# Fitting a helical minibinder to the protease Prp

A lone tyrosine, set in a loop, is the only aromatic residue in an otherwise helical site on Prp, the ribosomal processing cysteine protease from Clostridia. This site is the target of a 91-residue minibinder. All structures and outcomes here are computed rather than measured, with each change judged by a structure prediction model's score for the interface.

Target sequence: MIKVEFFVDAGDNIRGFSIKGHAEYAEYGRDIVCAAVSAVSQTAVIGLQKLLGKKPEVFQEKGKLVCMLPKDLDGEERKIGEVVFKTMYYGLEAIKNEYEGYLSLIWRRCES

Starting binder: HYRRRYRSIARFFELDDEELKDFIEALKIPKIAMALLNLFRVMAEELDLTPEQKEELRDVLREIKDIVKENMDDPDEIVDAIDEIMDILAQ

A model of the two together, with the target as the first chain:
């Protein structure tokens, strides 16, 4: 199962996300669910990296992707983050609905 | 092989050869392709992109269009969506 968590702070600002695990959908190591989640999440990360003046913190290794916004974004940059993350969430939700049981998608409250 | 043909995709998404193959396979599924295109549409419509950023997105979309046309059984809806986003980016 792929586990996706979106992080929201006390002010309801989306702070970032983490994606971990494997869907184990395809036989023989071809997993279109993993590829789909990767495509949507990577598009969101690259969009933020190209559009924000203050770059997000990105950590990536096999089976794990974490992207966190800088804390000091101005109002316009926060709008960019909101639009990109909400669209990413809806894209992942569509994938989850097509492939139930392979993707978990949750919101998590964080301290900061 | 794929890296030469889909250079803009590989560069934009920072994909190695194996990741690029998986990306191409995912795009053959219409619902997955449309989910990705909706993100591009939002970026094109809601964000103030520079001319350079718009051209980079258009290059990626041209390559996605090639993948869809060559590999999808019924590509018309997806191709139309790609063309609409590219028109937005040309403005």
């Amino acid at each position: 199962m792929i586990k996706v968590e979106f992080f929201v702070d006390a002010g309801d600002n989306i702070r970032g996300f983490s994606i971990k695990g494997h869907a184990e959908y395809a036989e023989y190591g071809r997993d279109i669910v993993c590829a789909a989640v990767s495509a949507v999440s990577q598009t969101a990360v690259i969009g933020l990296q190209k559009l924000l003046g203050k770059k997000p913190e990105v950590f990536q290794e096999k089976g794990k992707l974490v992207c966190m916004l800088p804390k000091d974004l101005d109002g316009e940059e926060r709008k960019i983050g909101e639009v990109v993350f909400k669209t990413m969430y809806y894209g992942l939700e569509a994938i989850k609905n097509e492939y139930e049981g392979y993707l978990s998608l949750i919101w998590r409250r964080c301290e900061s | 092989h794929y890296r030469r043909r889909y250079r803009s995709i590989a560069r934009f998404f920072e994909l190695d050869d194996e990741e690029l193959k998986d990306f191409i396979e995912a795009l053959k599924i219409p619902k997955i392709a449309m989910a990705l295109l909706n993100l591009f549409r939002v970026m094109a419509e809601e964000l103030d992109l520079t001319p350079e950023q718009k051209e980079e997105l258009r290059d990626v979309l041209r390559e996605i269009k090639d993948i869809v046309k060559e590999n999808m059984d019924d590509p018309d809806e997806i191709v139309d969506a790609i063309d609409e986003i590219m028109d937005i980016l040309a403005q």

Each design is made from, and compared with, the best one so far, called the working design. Initially this is the starting binder, which the model cannot place reliably on Prp.

## Design 1: A35S/V42F

A35S/V42F ranks lower than the starting binder. Both substitutions lie in binder helix 3, where one adds a hydroxyl and the other an aromatic ring. Neither sequence has a dependable pose, so contacts cannot explain the difference.

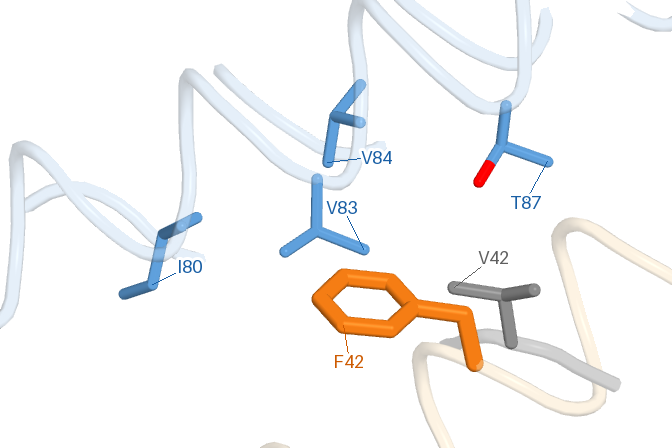
Binder V42F, with the old side chain gray and the new one orange, beside target I80, V83, V84 and T87 in blue. Dashes in these pictures mark polar contacts in a single prediction; only those that persist from model to model count as bonds in the text.

## Design 2: E46N/Q53M

E46N/Q53M is superior by the score and becomes the working design. A defined pose emerges: binder N46 in helix 3 rests against target L51, and binder M53 in helix 4 grazes target I46. Removing a charge and adding a nonpolar side chain may both suit this hydrophobic patch, but their contributions cannot be separated.

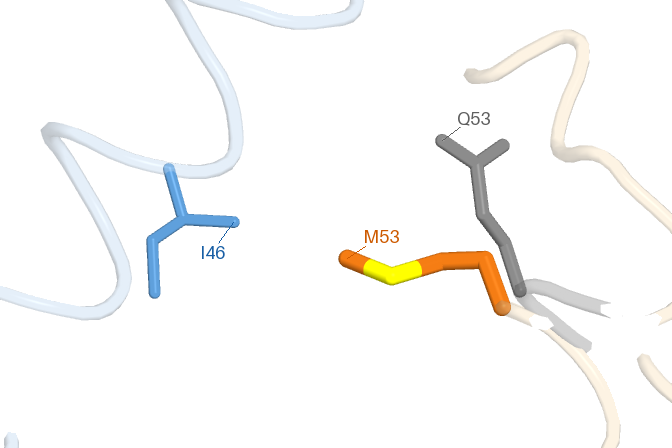
Binder Q53M near target I46, with the old binder laid onto the new pose.

## Design 3: K21Y/M43T

K21Y/M43T ranks lower, and the pose becomes uncertain. Binder K21 in helix 2 has no lasting contact to lose, whereas M43 in helix 3 lies over target G47. A short, polar threonine may fail to fill the space that a glycine leaves on a helix surface.

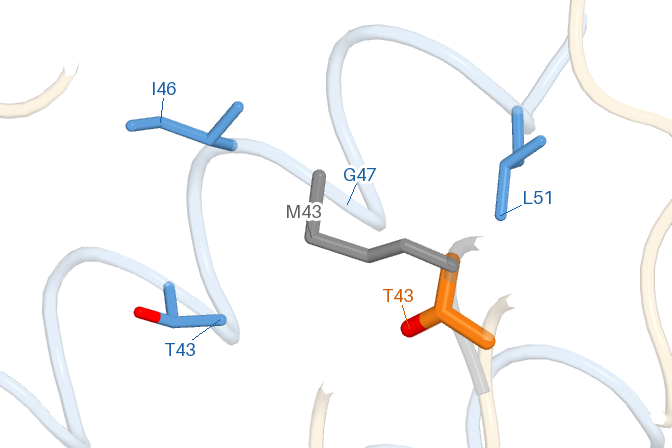
Binder M43T with target T43, I46, G47 and L51.

## Design 4: I29T/L39Y

I29T/L39Y is inferior by the score, with no reliable placement. In the working design, binder loop residue I29 only brushes target I32 and Y99, while L39 in helix 3 nestles among target V40, T43, A44 and T87. Tyrosine may be too large and polar for that hollow.

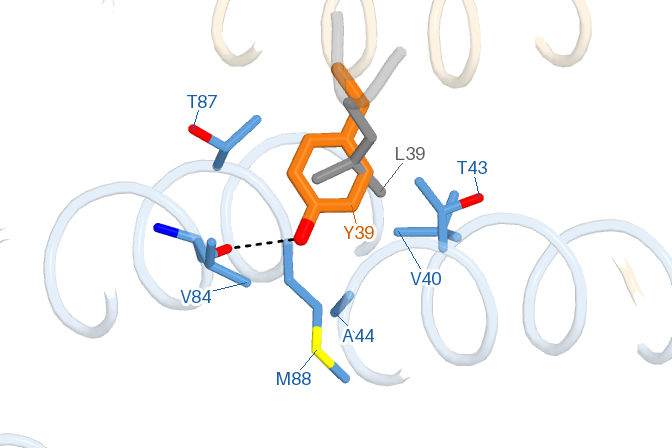
Binder L39Y among target V40, T43, A44, V84, T87 and M88.

## Design 5: A26Y/N46F/L49F

A26Y/N46F/L49F ranks far lower. Beforehand, binder A26 in helix 2 meets target A36, binder N46 meets target L51, and binder loop residue L49 skims target K50. With three new rings, the pose is lost. Crowding where two alanines meet is a plausible cause, though it is not isolated here.

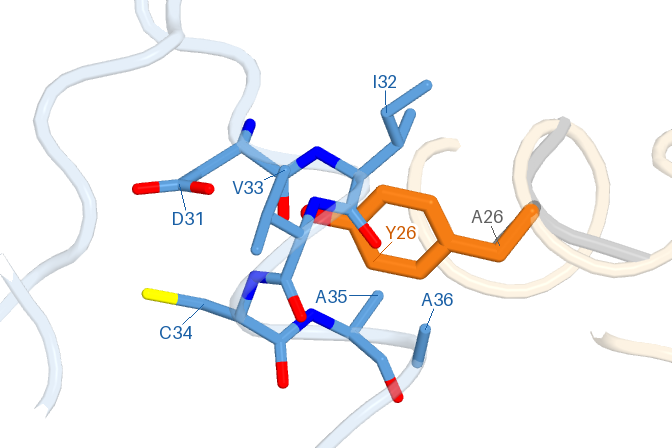
Binder A26Y beside target residues D31 through A36, with the variant laid onto the earlier pose.

## Design 6: E18T/F23Y/A26G

E18T/F23Y/A26G, all in binder helix 2, is markedly inferior by the score and leaves the placement unresolved. Binder E18 has no steady partner, but F23 covers target A39 and A26 touches target A36. Adding a hydroxyl to one nonpolar contact and removing a methyl from the other could spoil both.

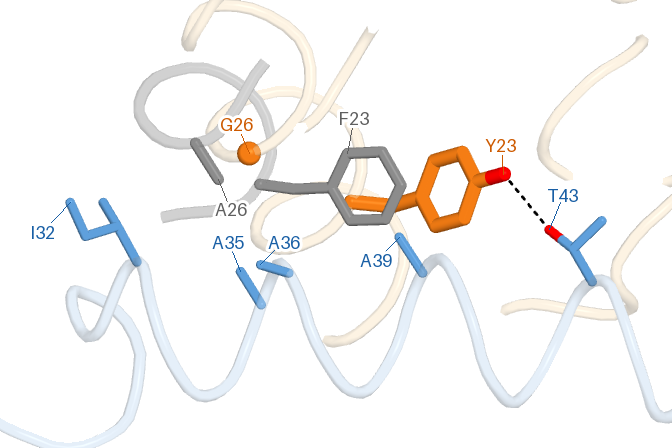
Binder F23Y/A26G facing target I32, A35, A36, A39 and T43.

## Design 7: L36Y/L39V

With L36Y/L39V, the binder ranks far lower and has no clear pose. Its two helix 3 leucines share target T43, with L36 also touching target A39. Enlarging one and shortening the other probably disturbs a close fit, even though both replacements retain nonpolar surface.

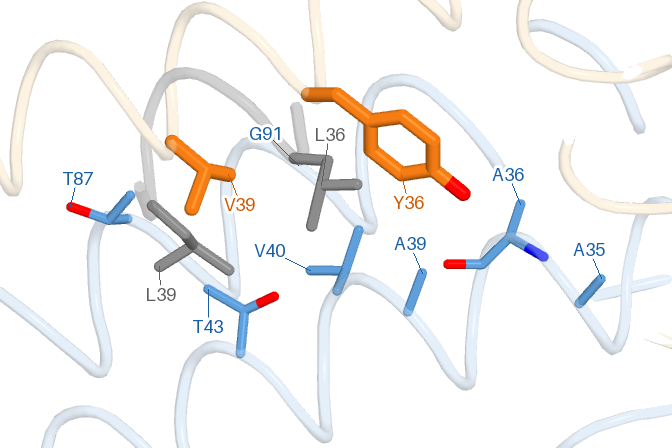
Binder L36Y/L39V against target residues including A39, V40, T43 and T87.

## Design 8: K21Y

K21Y alone ranks higher and is carried forward. The binder's new tyrosine leans on target R30, plausibly a better neighbour for an aromatic ring than for a positive lysine. Elsewhere, binder F13 gains contact with target T43 and binder E56 forms a salt bridge with target K50, while binder D22 loses target R30 and a hydrogen bond to the backbone of target D31. This result points to M43T as the liability in design 3.

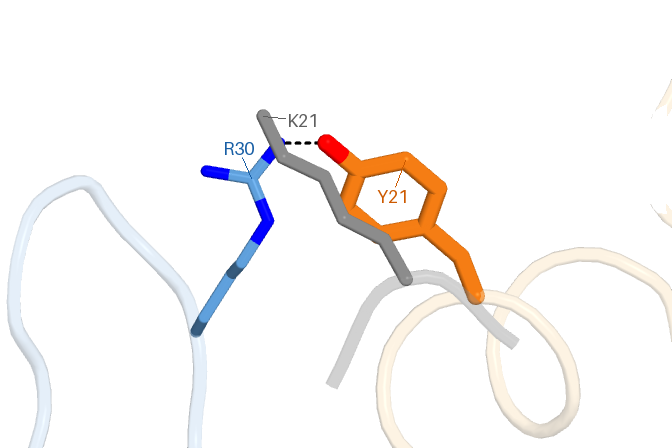
Binder K21Y next to target R30.

## Design 9: A35T/V42I

A35T/V42I is inferior by the score. Both helix 3 positions keep their partners, binder residue 35 on target G91 and binder residue 42 on target T87. The larger side chains may fit less comfortably, but the contacts themselves do not explain the drop.

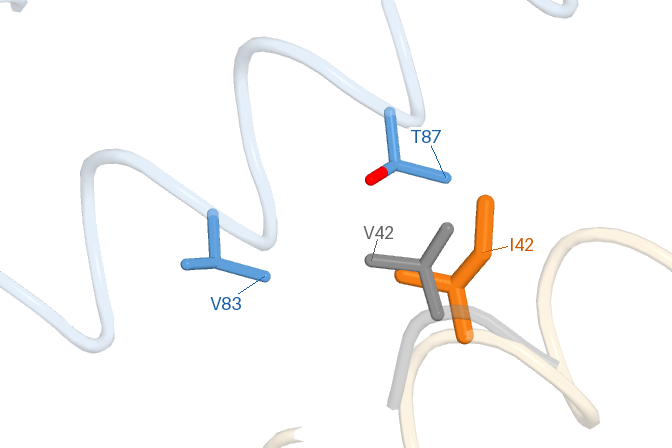
Binder V42I beside target V83 and T87.

## Design 10: I32A/L36R

I32A/L36R ranks lower. Shortened to alanine, binder residue 32 in helix 3 keeps target A36 but loses target Y99. Binder R36 still meets target A39 and T43, bringing a charge to an uncharged surface. Binder F12 and M43 gain target K50 and L51, respectively, which apparently does not compensate: binder F23 also leaves target A39, and the E56 salt bridge breaks.

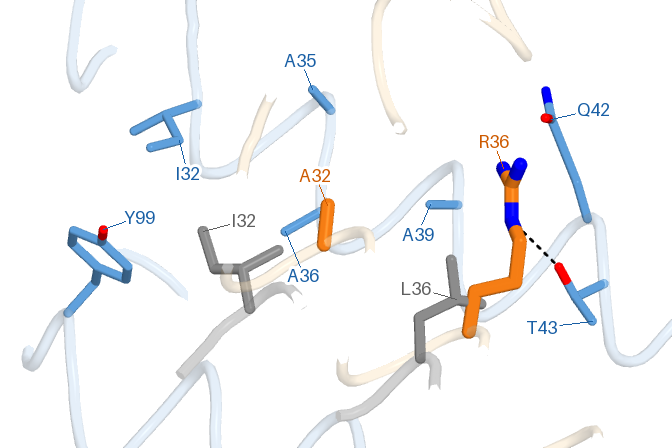
Binder I32A/L36R with target residues including A36, A39, T43 and Y99.

## Design 11: E25K/D48L

By the score, E25K/D48L is inferior to the working design. Lysine at binder position 25 in helix 2 engages target I32 more fully than glutamate does, while binder loop position 48 stays at the fringe of target L51. These contacts offer no clear cause, although the loss of two negative charges might matter.

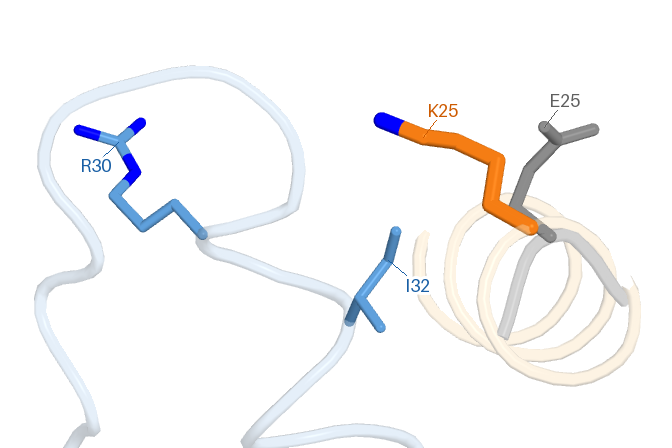
Binder E25K near target R30 and I32.

## Design 12: Y21D/A26L

Y21D/A26L ranks far lower and cannot be placed with confidence. It removes the binder ring that rests on target R30 and enlarges binder A26, which now sits against target A35. Lost packing, crowding or both could be responsible.

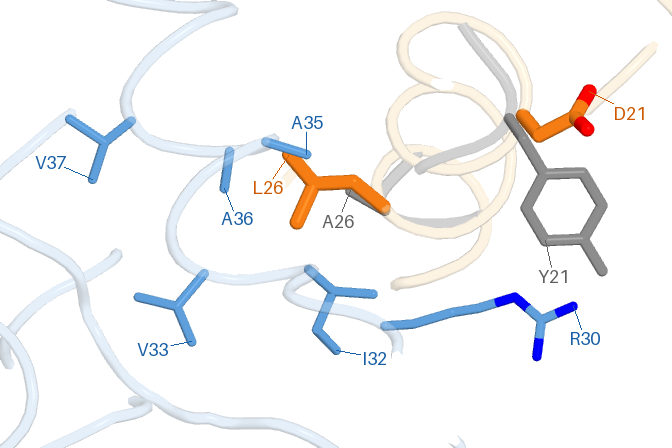
Binder Y21D/A26L near target R30, I32, A35 and A36, with the variant laid onto the earlier pose.

## Design 13: F13L

F13L is far inferior by the score. Binder F13 in helix 1 spans target T43 and I46, and replacing it is enough to unsettle the pose. With the rest of the interface as it stands, the ring's reach appears to be needed.

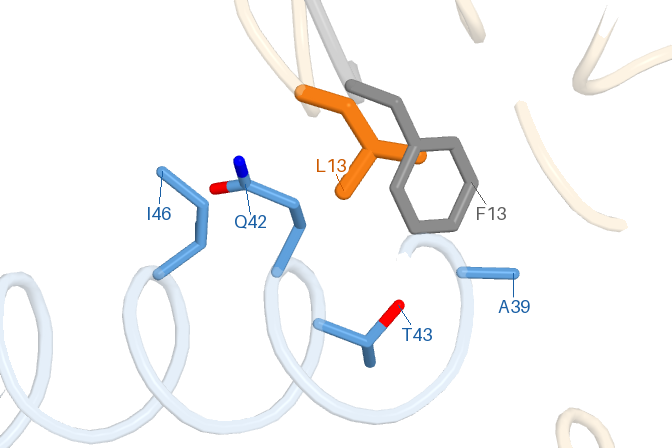
Binder F13L facing target A39, Q42, T43 and I46.

## Design 14: F23M/A26H/L39Y

F23M/A26H/L39Y ranks far lower, with an uncertain pose. The binder gives up its ring over target A39, puts histidine where alanine meets target A35, and replaces the leucine against target V40, T43 and T87. Any of these could disrupt the packing.

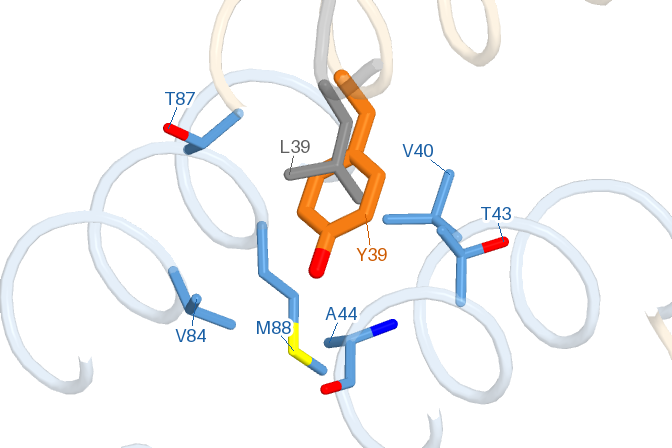
Binder L39Y with target V40, T43, A44, V84, T87 and M88.

## Design 15: Y2R/M53Q/P75V

Y2R/M53Q/P75V is much inferior by the score and loses its defined placement. Of the three original binder residues, only M53 has a steady partner, target K50. Glutamine may cover that lysine's hydrocarbon stem less well, though the changes near the binder's N terminus and in helix 5 could act indirectly.

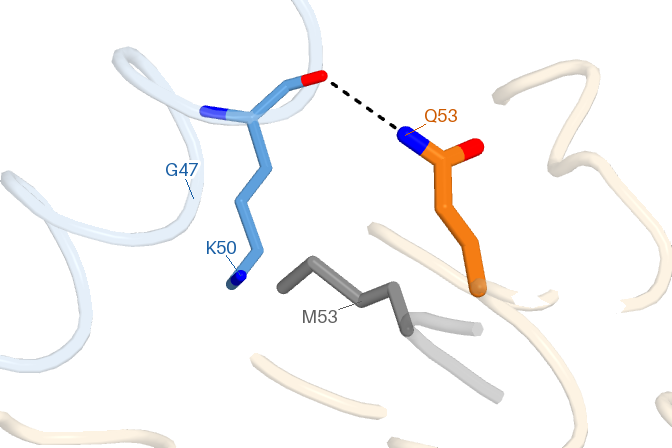
Binder M53Q beside target G47 and K50.

## Design 16: F12L/L39Y

F12L/L39Y ranks far lower. Binder F12 in helix 1 normally lies on target I46, and leucine may not cover it as well. All three designs containing L39Y lack a dependable pose, which casts suspicion on the tyrosine without testing it alone.

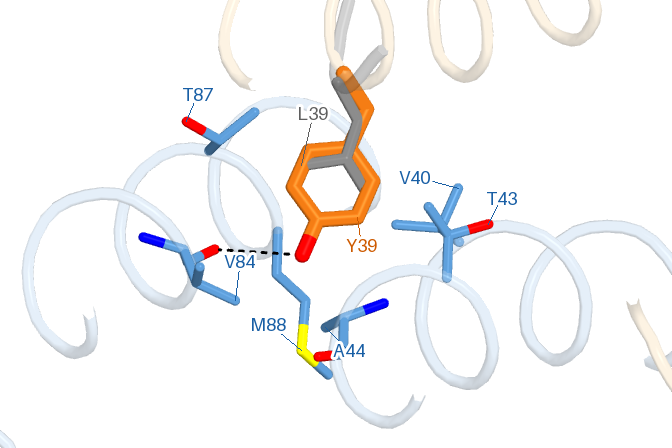
Binder L39Y amid target V40, T43, A44, V84, T87 and M88.

## Design 17: L36K/D48A

L36K/D48A is far inferior by the score, and no clear pose remains. Binder D48 merely grazes target L51, so the likelier cause is a lysine where binder L36 meets target A39 and T43. Designs with tyrosine or arginine here also rank lower, suggesting a preference for a wholly nonpolar side chain.

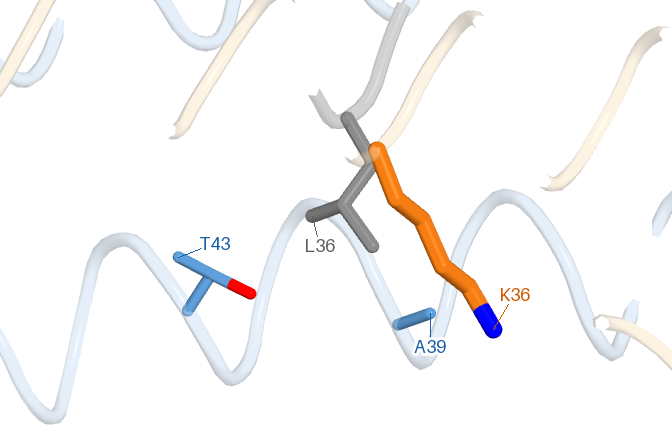
Binder L36K over target A39 and T43.

## Design 18: N38V/M53Q/V60I

N38V/M53Q/V60I ranks far lower and has no reliable placement. Binder N38 in helix 3 only skims target T87, and binder V60 in helix 4 has no lasting target contact. Losing the methionine on target K50 is again the main suspect, though again it is not isolated.

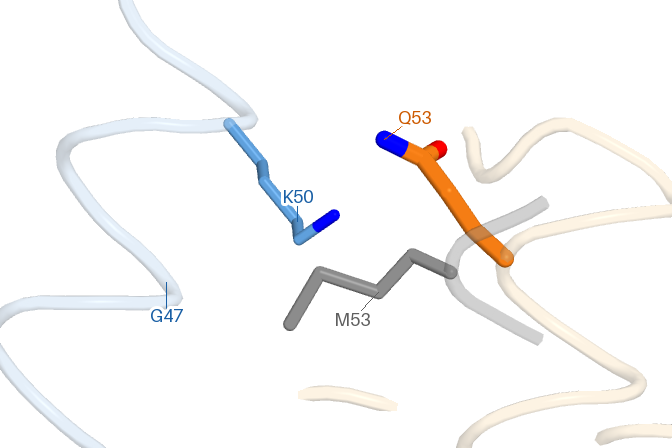
Binder M53Q near target G47 and K50, with the variant laid onto the earlier pose.

## Design 19: F13L/I29D/L49E

F13L/I29D/L49E ranks far higher and becomes the working design. Binder D29 replaces a glancing contact with a hydrogen bond to target Y99, despite the nearby negative charge of target E98. Binder L13 only brushes target A39, Q42, T43 and I46, and binder E49 gives up the leucine's contact with target L51.

Helix 3 gains packing: binder I32 reaches target I95, binder L39 reaches target M88, and binder V42 reaches target V83. Meanwhile, binder K31 loses its salt bridge to target E98, and binder L47 leaves target I80. Since F13L alone ranks far lower, its companions must either outweigh it or change its effect, perhaps by reseating helix 3.

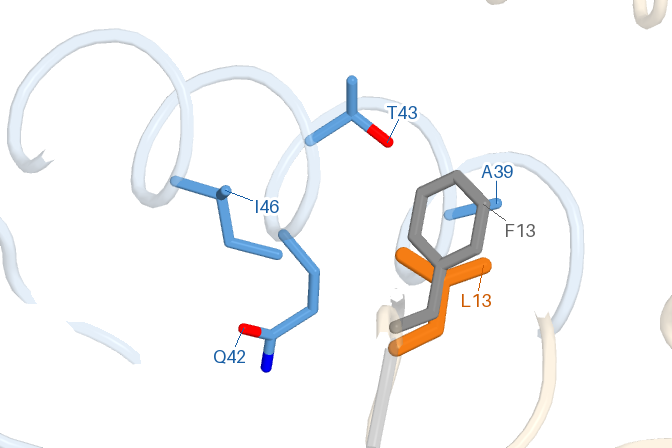
Binder F13L alongside target A39, Q42, T43 and I46.

## The resulting binder

Design 19 is the best overall, carrying F13L/K21Y/I29D/E46N/L49E/Q53M. It ranks far higher than the start, and its interface is predicted with confidence.

Final sequence: HYRRRYRSIARFLELDDEELYDFIEALKDPKIAMALLNLFRVMAENLDETPEMKEELRDVLREIKDIVKENMDDPDEIVDAIDEIMDILAQ

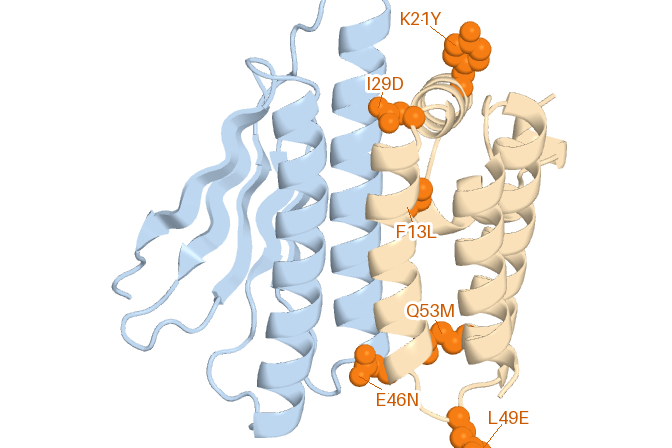
The whole final complex, with the target pale blue, the binder pale orange and side chains that differ from the start as orange spheres.

## What Prp wants from a binder

The predictions favor a closely fitted, nonpolar face on binder helix 3. At its centre, binder L36, L39 and F40 gather around target T43, with L39 also reaching target V40, A44, T87 and M88. Binder I32 spans target A36, I95 and Y99, and binder V42 covers target V83 and T87. The two target glycines take different partners: the binder's small A35 on G91 and its long M43 on G47.

Around this core, the favored binder sets aromatic F12 and F23 on target I46 and A39, neutral N46 and L47 on target L51, and both M53 and acidic E56 on target K50. Binder D29 supplies a hydrogen bond to target Y99. Tyrosine at binder position 21 helps when introduced, although its contact is not among those of the final interface.

The predictions argue against positive charge at binder position 36, tyrosine or valine at 39, threonine at 43, glutamine at 53, and replacing A26, A35 or V42. Most of that evidence comes from combined substitutions, and F13L shows that a change disfavored alone can still belong to a superior design.